The target is the cell filamentation protein Fic from Aggregatibacter actinomycetemcomitans.

Target sequence: MNTVNELKKVLDSKRPLDPVTTKSLQDDFMLRYNQASNAIEGNQLTLIETRVLLENGITAKGKPFKDHLDVINHREAINYLLDIVKAKESLQYRHY

Starting minibinder: MSEKLEVLGLLFQISLVNVGLSEELRKKLYKEYGIDATDPDDLAKIMYDEAKKEGKDPIKVFKEFMDYLNQ

Co-folded model of the target and the binder:
Amino acid sequence: MNTVNELKKVLDSKRPLDPVTTKSLQDDFMLRYNQASNAIEGNQLTLIETRVLLENGITAKGKPFKDHLDVINHREAINYLLDIVKAKESLQYRHY
Amino acid sequence: MSEKLEVLGLLFQISLVNVGLSEELRKKLYKEYGIDATDPDDLAKIMYDEAKKEGKDPIKVFKEFMDYLNQ
């Protein structure tokens, strides 16, 4: 069995996930990926500061305003792509 | 999506559901892909970095991963 299929089988041992757990995983992935991509580009916000900004609109004291805008813009780009994927899934379900 | 990016996406999911990887599988990941990280923060960083090395838009890579999650 190749490595990709072995990894898929590891994930299969945890399925089916309930909807609340699935949503939590997607939200955590969004946060971590957004923060990681911004950090690689020089963004100074920590994971916690990024979470607080996105969830509560609270800026980190002493951090650049541009860093906050980049986090928000990345979330908007990701959400736009997710909306496109979600629409595609709805069409596929109708064909099942 | 490259095979390495697919592997990284699977590892990220595994790290979030807190499932252990066998030592044999970890050795395969290191030998075949040079991947030694299992922490979700490290994996997210490696995924972004790999997307850039492959000349891909990291946001497009994110979309491909979300498509993969919906299988």

Every structure and every change in binding described here is a computed prediction, not a measurement.

## V7->A + I59->D

The double mutant V7->A + I59->D is predicted to boost binding greatly. In the binder's helix 4, I59 rests against target L81, whereas D59 hydrogen-bonds to target Y33 and H74 and lies against H74 and I78. A carboxylate suits the polar groups of tyrosine and histidine. In helix 1, A7 gives up most of the valine's contact with target L7. The new hydrogen bonds are the likelier source of the gain, though this mutant cannot separate the two mutations. Both carry forward into the new parent.

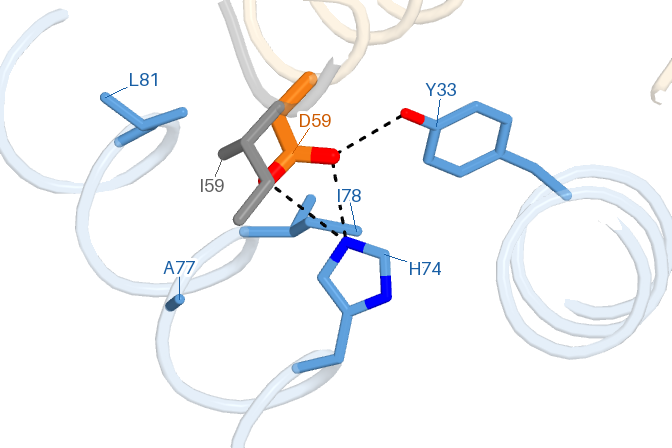
I59->D near target Y33, H74, I78 and L81, with the old side chain in gray, the new one in orange and target residues in blue. Dashes in these pictures mark polar contacts in a single prediction; the discussion ignores those that don't recur across predictions.

## L16->M

With L16->M in helix 1, predicted binding stays about the same. The leucine sits against target D28 and F29, and methionine keeps both while also reaching R32. Either hydrophobic side chain seems to cover this patch adequately, and the extra reach brings no clear benefit. The parent keeps L16.

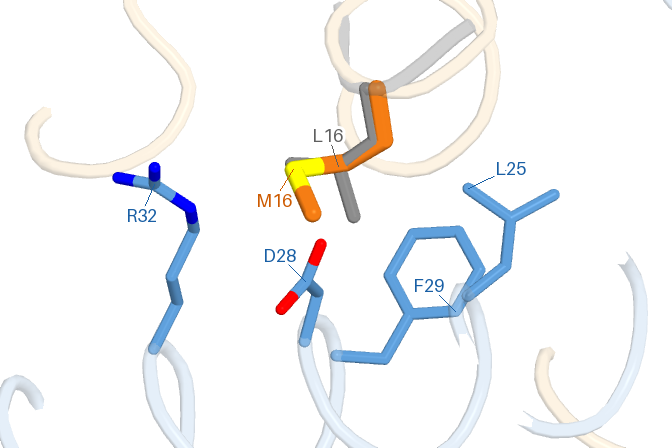
L16->M beside target L25, D28, F29 and R32.

## D59->S

D59->S is predicted to diminish binding sharply. Serine loses the hydrogen bonds to target Y33 and H74 and only grazes H74, I78 and L81. Being polar is evidently not enough here: the site seems to need the reach or charge of the carboxylate. This single mutation shows that D59 matters in its own right in the model, and it stays.

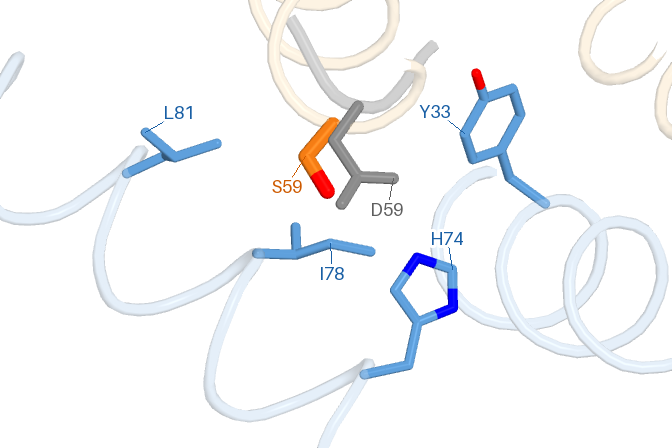
D59->S among target Y33, H74, I78 and L81.

## K45->T

In helix 3, K45->T leaves predicted binding essentially unchanged. The lysine lies along target A36 and I40, while the shorter threonine touches only I40. K45 makes no salt bridge with the target, which may be why its charge is dispensable. The mutation is not kept.

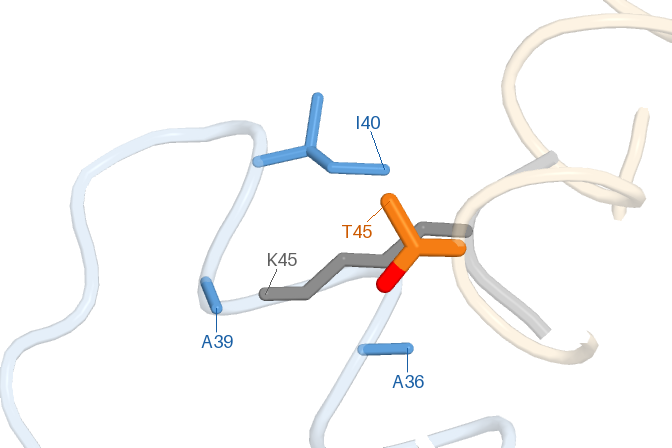
K45->T next to target A36, A39 and I40.

## F12->W

The helix 1 mutation F12->W is predicted to diminish binding. Phenylalanine nestles against target F29, R32 and Y33; tryptophan keeps the aromatic neighbours but loses R32. Along the same helix, binder E3, L11 and Q13 lose touch with target V4, L7 and F29, respectively. That suggests the larger ring disturbs how the helix seats. The parent retains F12.

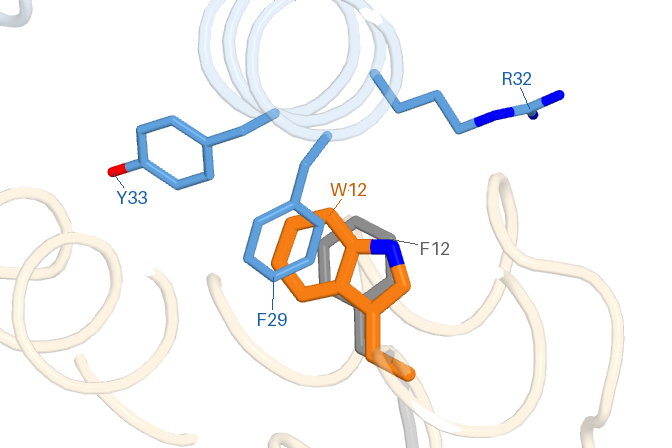
F12->W with target F29, R32 and Y33.

## M66->F

Little change in binding is predicted for M66->F in helix 4. The ring meets the same target residues as the methionine: Q26, F29 and L82. This site appears to accept either large hydrophobic side chain, with no particular reward for an aromatic one. M66 remains.

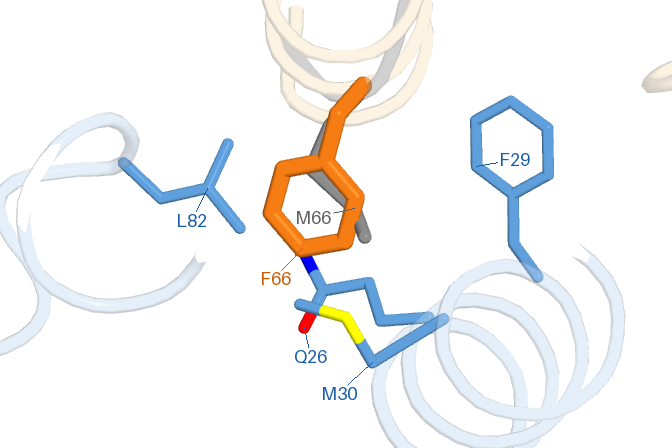
M66->F near target Q26, F29, M30 and L82.

## I14->Y

I14->Y, in helix 1, is predicted to diminish binding. Isoleucine sits on an aliphatic patch formed by target L7, V10 and L11. Tyrosine still touches that patch and even adds a hydrogen bond to the backbone of L7. However, binder L11 and L25 come away from target L7, and binder L21 from target V10. The bulky ring probably costs more in surrounding packing than its hydrogen bond returns, and the parent keeps I14.

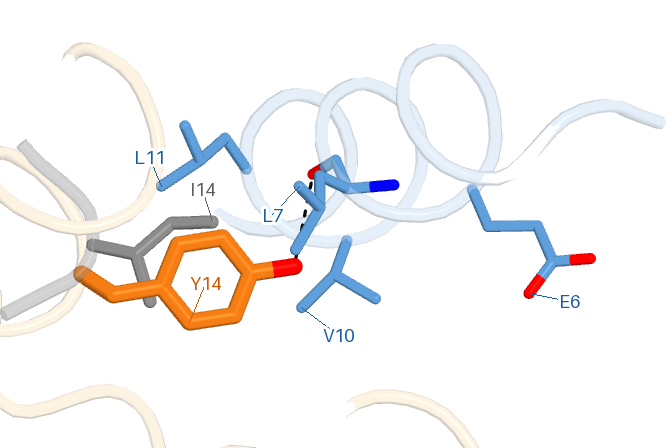
I14->Y beside target E6, L7, V10 and L11.

## V17->I

Adding a methyl group with V17->I is predicted to boost binding. In the parent, this helix 1 valine contacts target L25. Isoleucine holds that contact and extends to target K14, plausibly using the hydrocarbon portion of the lysine. It seems to fill a little more space while preserving the branched shape. This mutant becomes the parent.

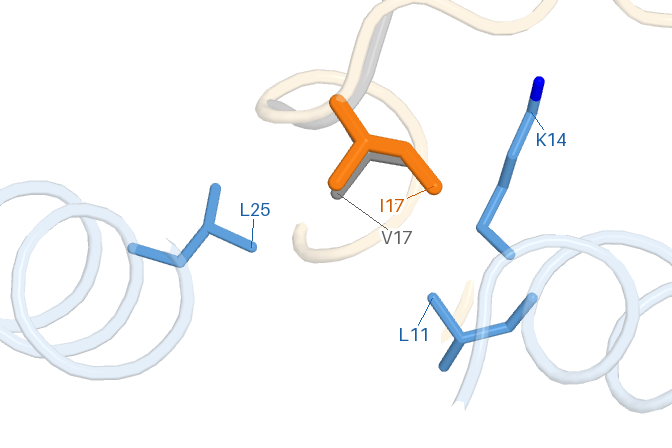
V17->I among target L11, K14 and L25.

## I46->L

The swap I46->L in helix 3 is predicted to boost binding. Neither side chain makes a lasting contact with the target, so the contacts do not explain the result. Leucine generally favors helices more than isoleucine does and may help the binder's own fold, but that is conjecture. L46 is carried forward.

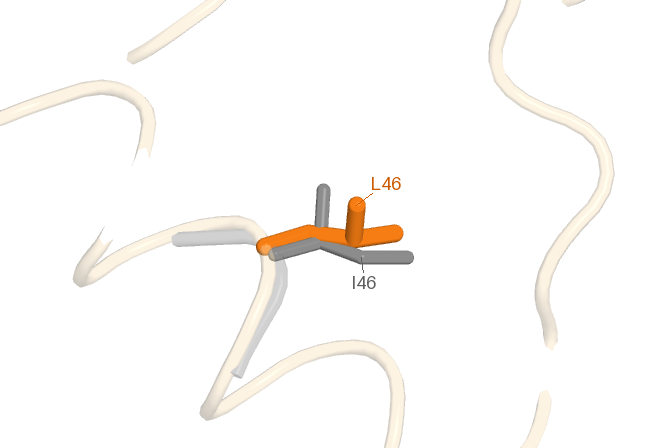
I46->L, with no target residue near enough to be drawn.

## V19->A + F62->N

Together, V19->A + F62->N are predicted to diminish binding severely. In the loop after helix 1, alanine keeps the valine's contact with target K14 but no longer reaches V10. In helix 4, F62 fits among target F29, M30, Y33 and I78, whereas asparagine meets only F29 and Y33. Binder D59 also loses its hydrogen bonding to target Y33. A small polar amide is probably a poor match for this hydrophobic site, although the loss cannot be apportioned between the mutations. Neither is kept.

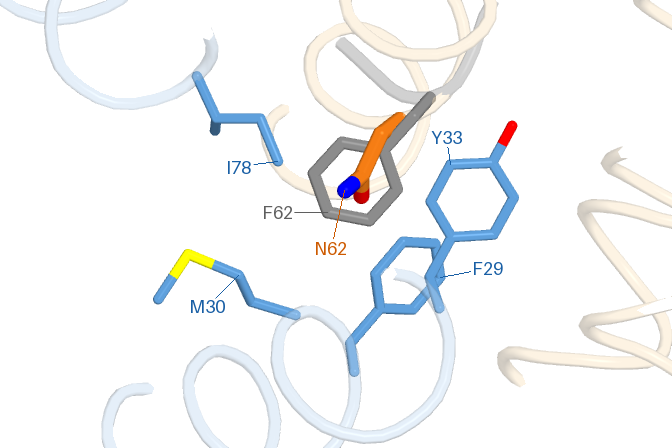
F62->N among target F29, M30, Y33 and I78.

## A44->R + F65->M

The pair A44->R + F65->M is predicted to diminish binding greatly. In helix 3, A44 just brushes target R32 and A36, while arginine lies against Y33 and A36. In helix 4, methionine fails to maintain the phenylalanine's contact with target F29. Binder F12 also separates from target R32 and Y33. A long, positive side chain may crowd this region or repel target R32, but either mutation could contribute. The parent is unchanged.

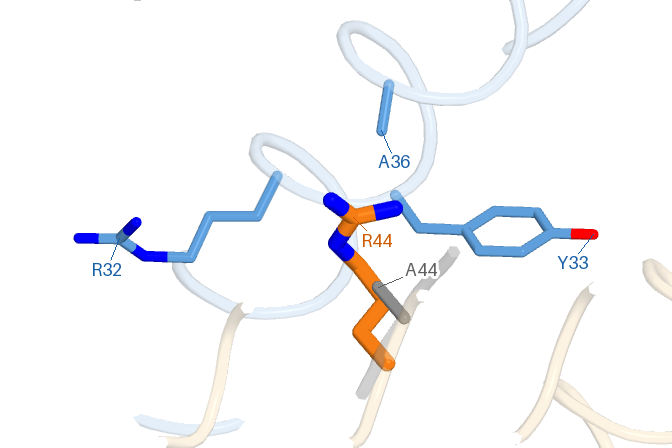
A44->R next to target R32, Y33 and A36.

## F65->I

On its own, F65->I is predicted to diminish binding. Like methionine, isoleucine has no stable contact with the target, so the ring's interaction with target F29 is gone. Further along helix 4, binder M66 loses target L82, and binder L69 loses target L25 and Q26. F65 may therefore help position the end of this helix, and it stays.

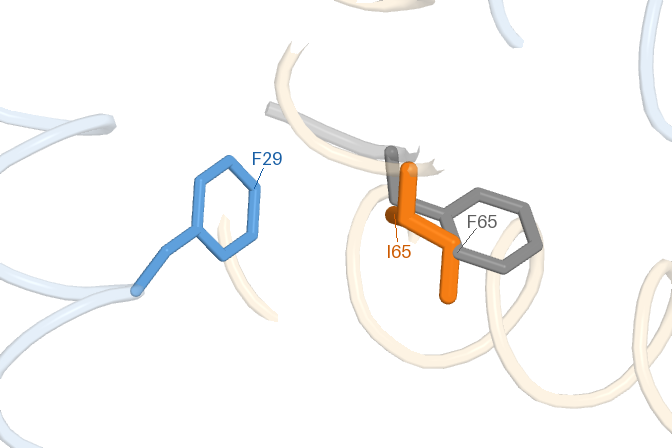
F65->I with target F29.

## K60->S

K60->S makes no appreciable difference to predicted binding. Lysine and serine alike only skim target L81, so this helix 4 position seems peripheral, despite being next to binder D59. The parent keeps K60.

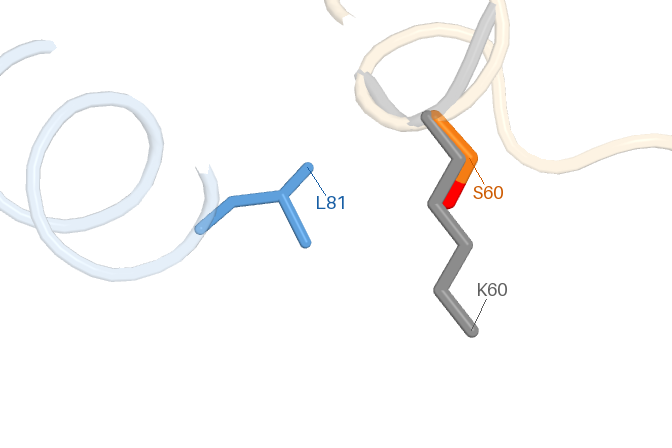
K60->S near target L81.

## F65->Y

Adding a hydroxyl with F65->Y is predicted to diminish binding. Although it is aromatic, tyrosine does not hold the contact with target F29, and binder L69 again comes away from target L25 and Q26. The salt bridge from binder E6 to target K8 also goes. Since methionine, isoleucine and tyrosine all lose F29, the position appears to need both the shape and the nonpolar character of phenylalanine. F65 is retained.

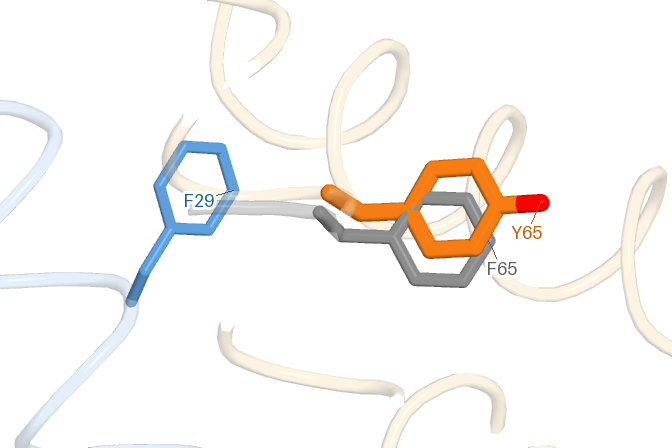
F65->Y with target F29.

## F62->I

The mutation F62->I is predicted to diminish binding steeply. Isoleucine touches target F29 and Y33 but, like asparagine, misses M30 and I78. Binder D59 also stops nestling against target H74. Hydrophobicity alone seems insufficient, and the phenyl ring is probably needed to span the site. With no accompanying mutation, the loss here can be assigned to position 62, where the parent keeps phenylalanine.

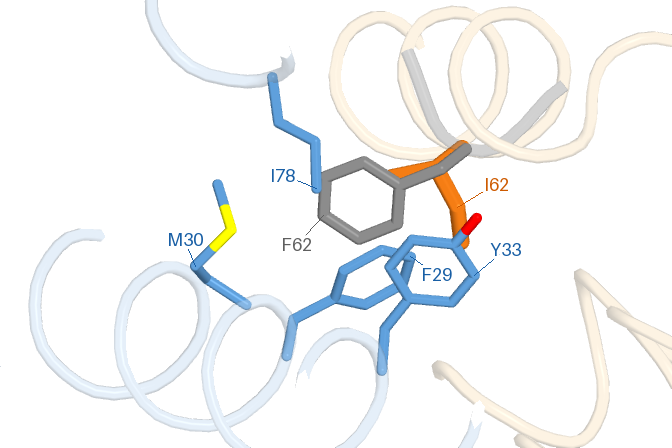
F62->I among target F29, M30, Y33 and I78.

## F12->V

F12->V is predicted to diminish binding. Valine keeps the contact with target F29 but falls short of R32 and Y33. Both a smaller side chain and the larger tryptophan thus fare worse, which suggests that phenylalanine is close to the size this site accommodates. F12 stays.

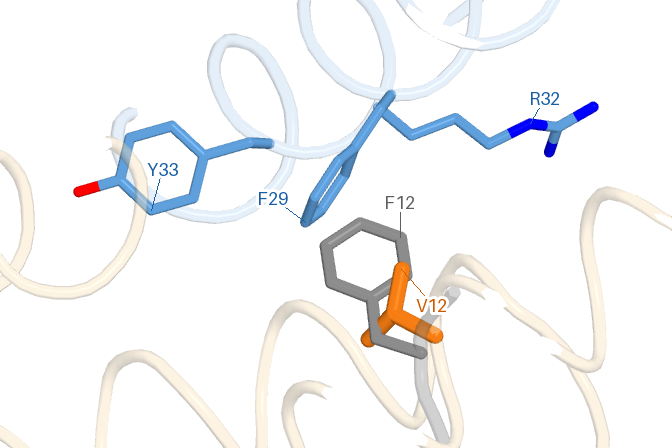
F12->V beside target F29, R32 and Y33.

## What the predictions favor

The best design combines V7->A + I59->D + V17->I + I46->L. Together these are predicted to boost binding greatly over the start, and the interface is modelled with confidence.

Final sequence: MSEKLEALGLLFQISLINVGLSEELRKKLYKEYGIDATDPDDLAKLMYDEAKKEGKDPDKVFKEFMDYLNQ

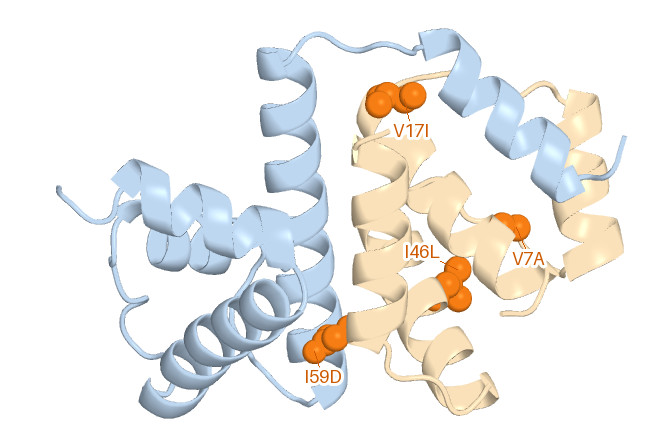
The final complex, with the target in pale blue, the binder in pale orange and the side chains that differ from the start as orange spheres.

The predictions favor a binder that surrounds target F29 with phenylalanines at positions 12, 62 and 65. Binder F62 is the most sensitive of these to a single mutation, and it also spans target M30, Y33 and I78. Beside this hydrophobic cluster, they favor aspartate at binder position 59, hydrogen-bonded to target Y33 and H74.

Along the target's N-terminal helix, branched aliphatic side chains do well: binder I14 on target L7, V10 and L11, and binder I17 bridging target K14 and L25. Leucine is preferred at binder position 46, for reasons the contacts do not reveal. Salt bridges from binder E6, K28 and D41 to target K8, E6 and R32, respectively, are present in the final model, but no mutant tests them directly. Binder positions 16, 45, 60 and 66 each tolerate the one alternative tried.

The predictions argue against shrinking the key phenylalanines, enlarging F12 to tryptophan, putting tyrosine at 14 or 65, or cutting D59 back to serine. Alanine at 19 and arginine at 44 are uncertain, since each appears only alongside the loss of a key ring. Overall, they favor side chains that fit each patch closely without displacing their neighbours.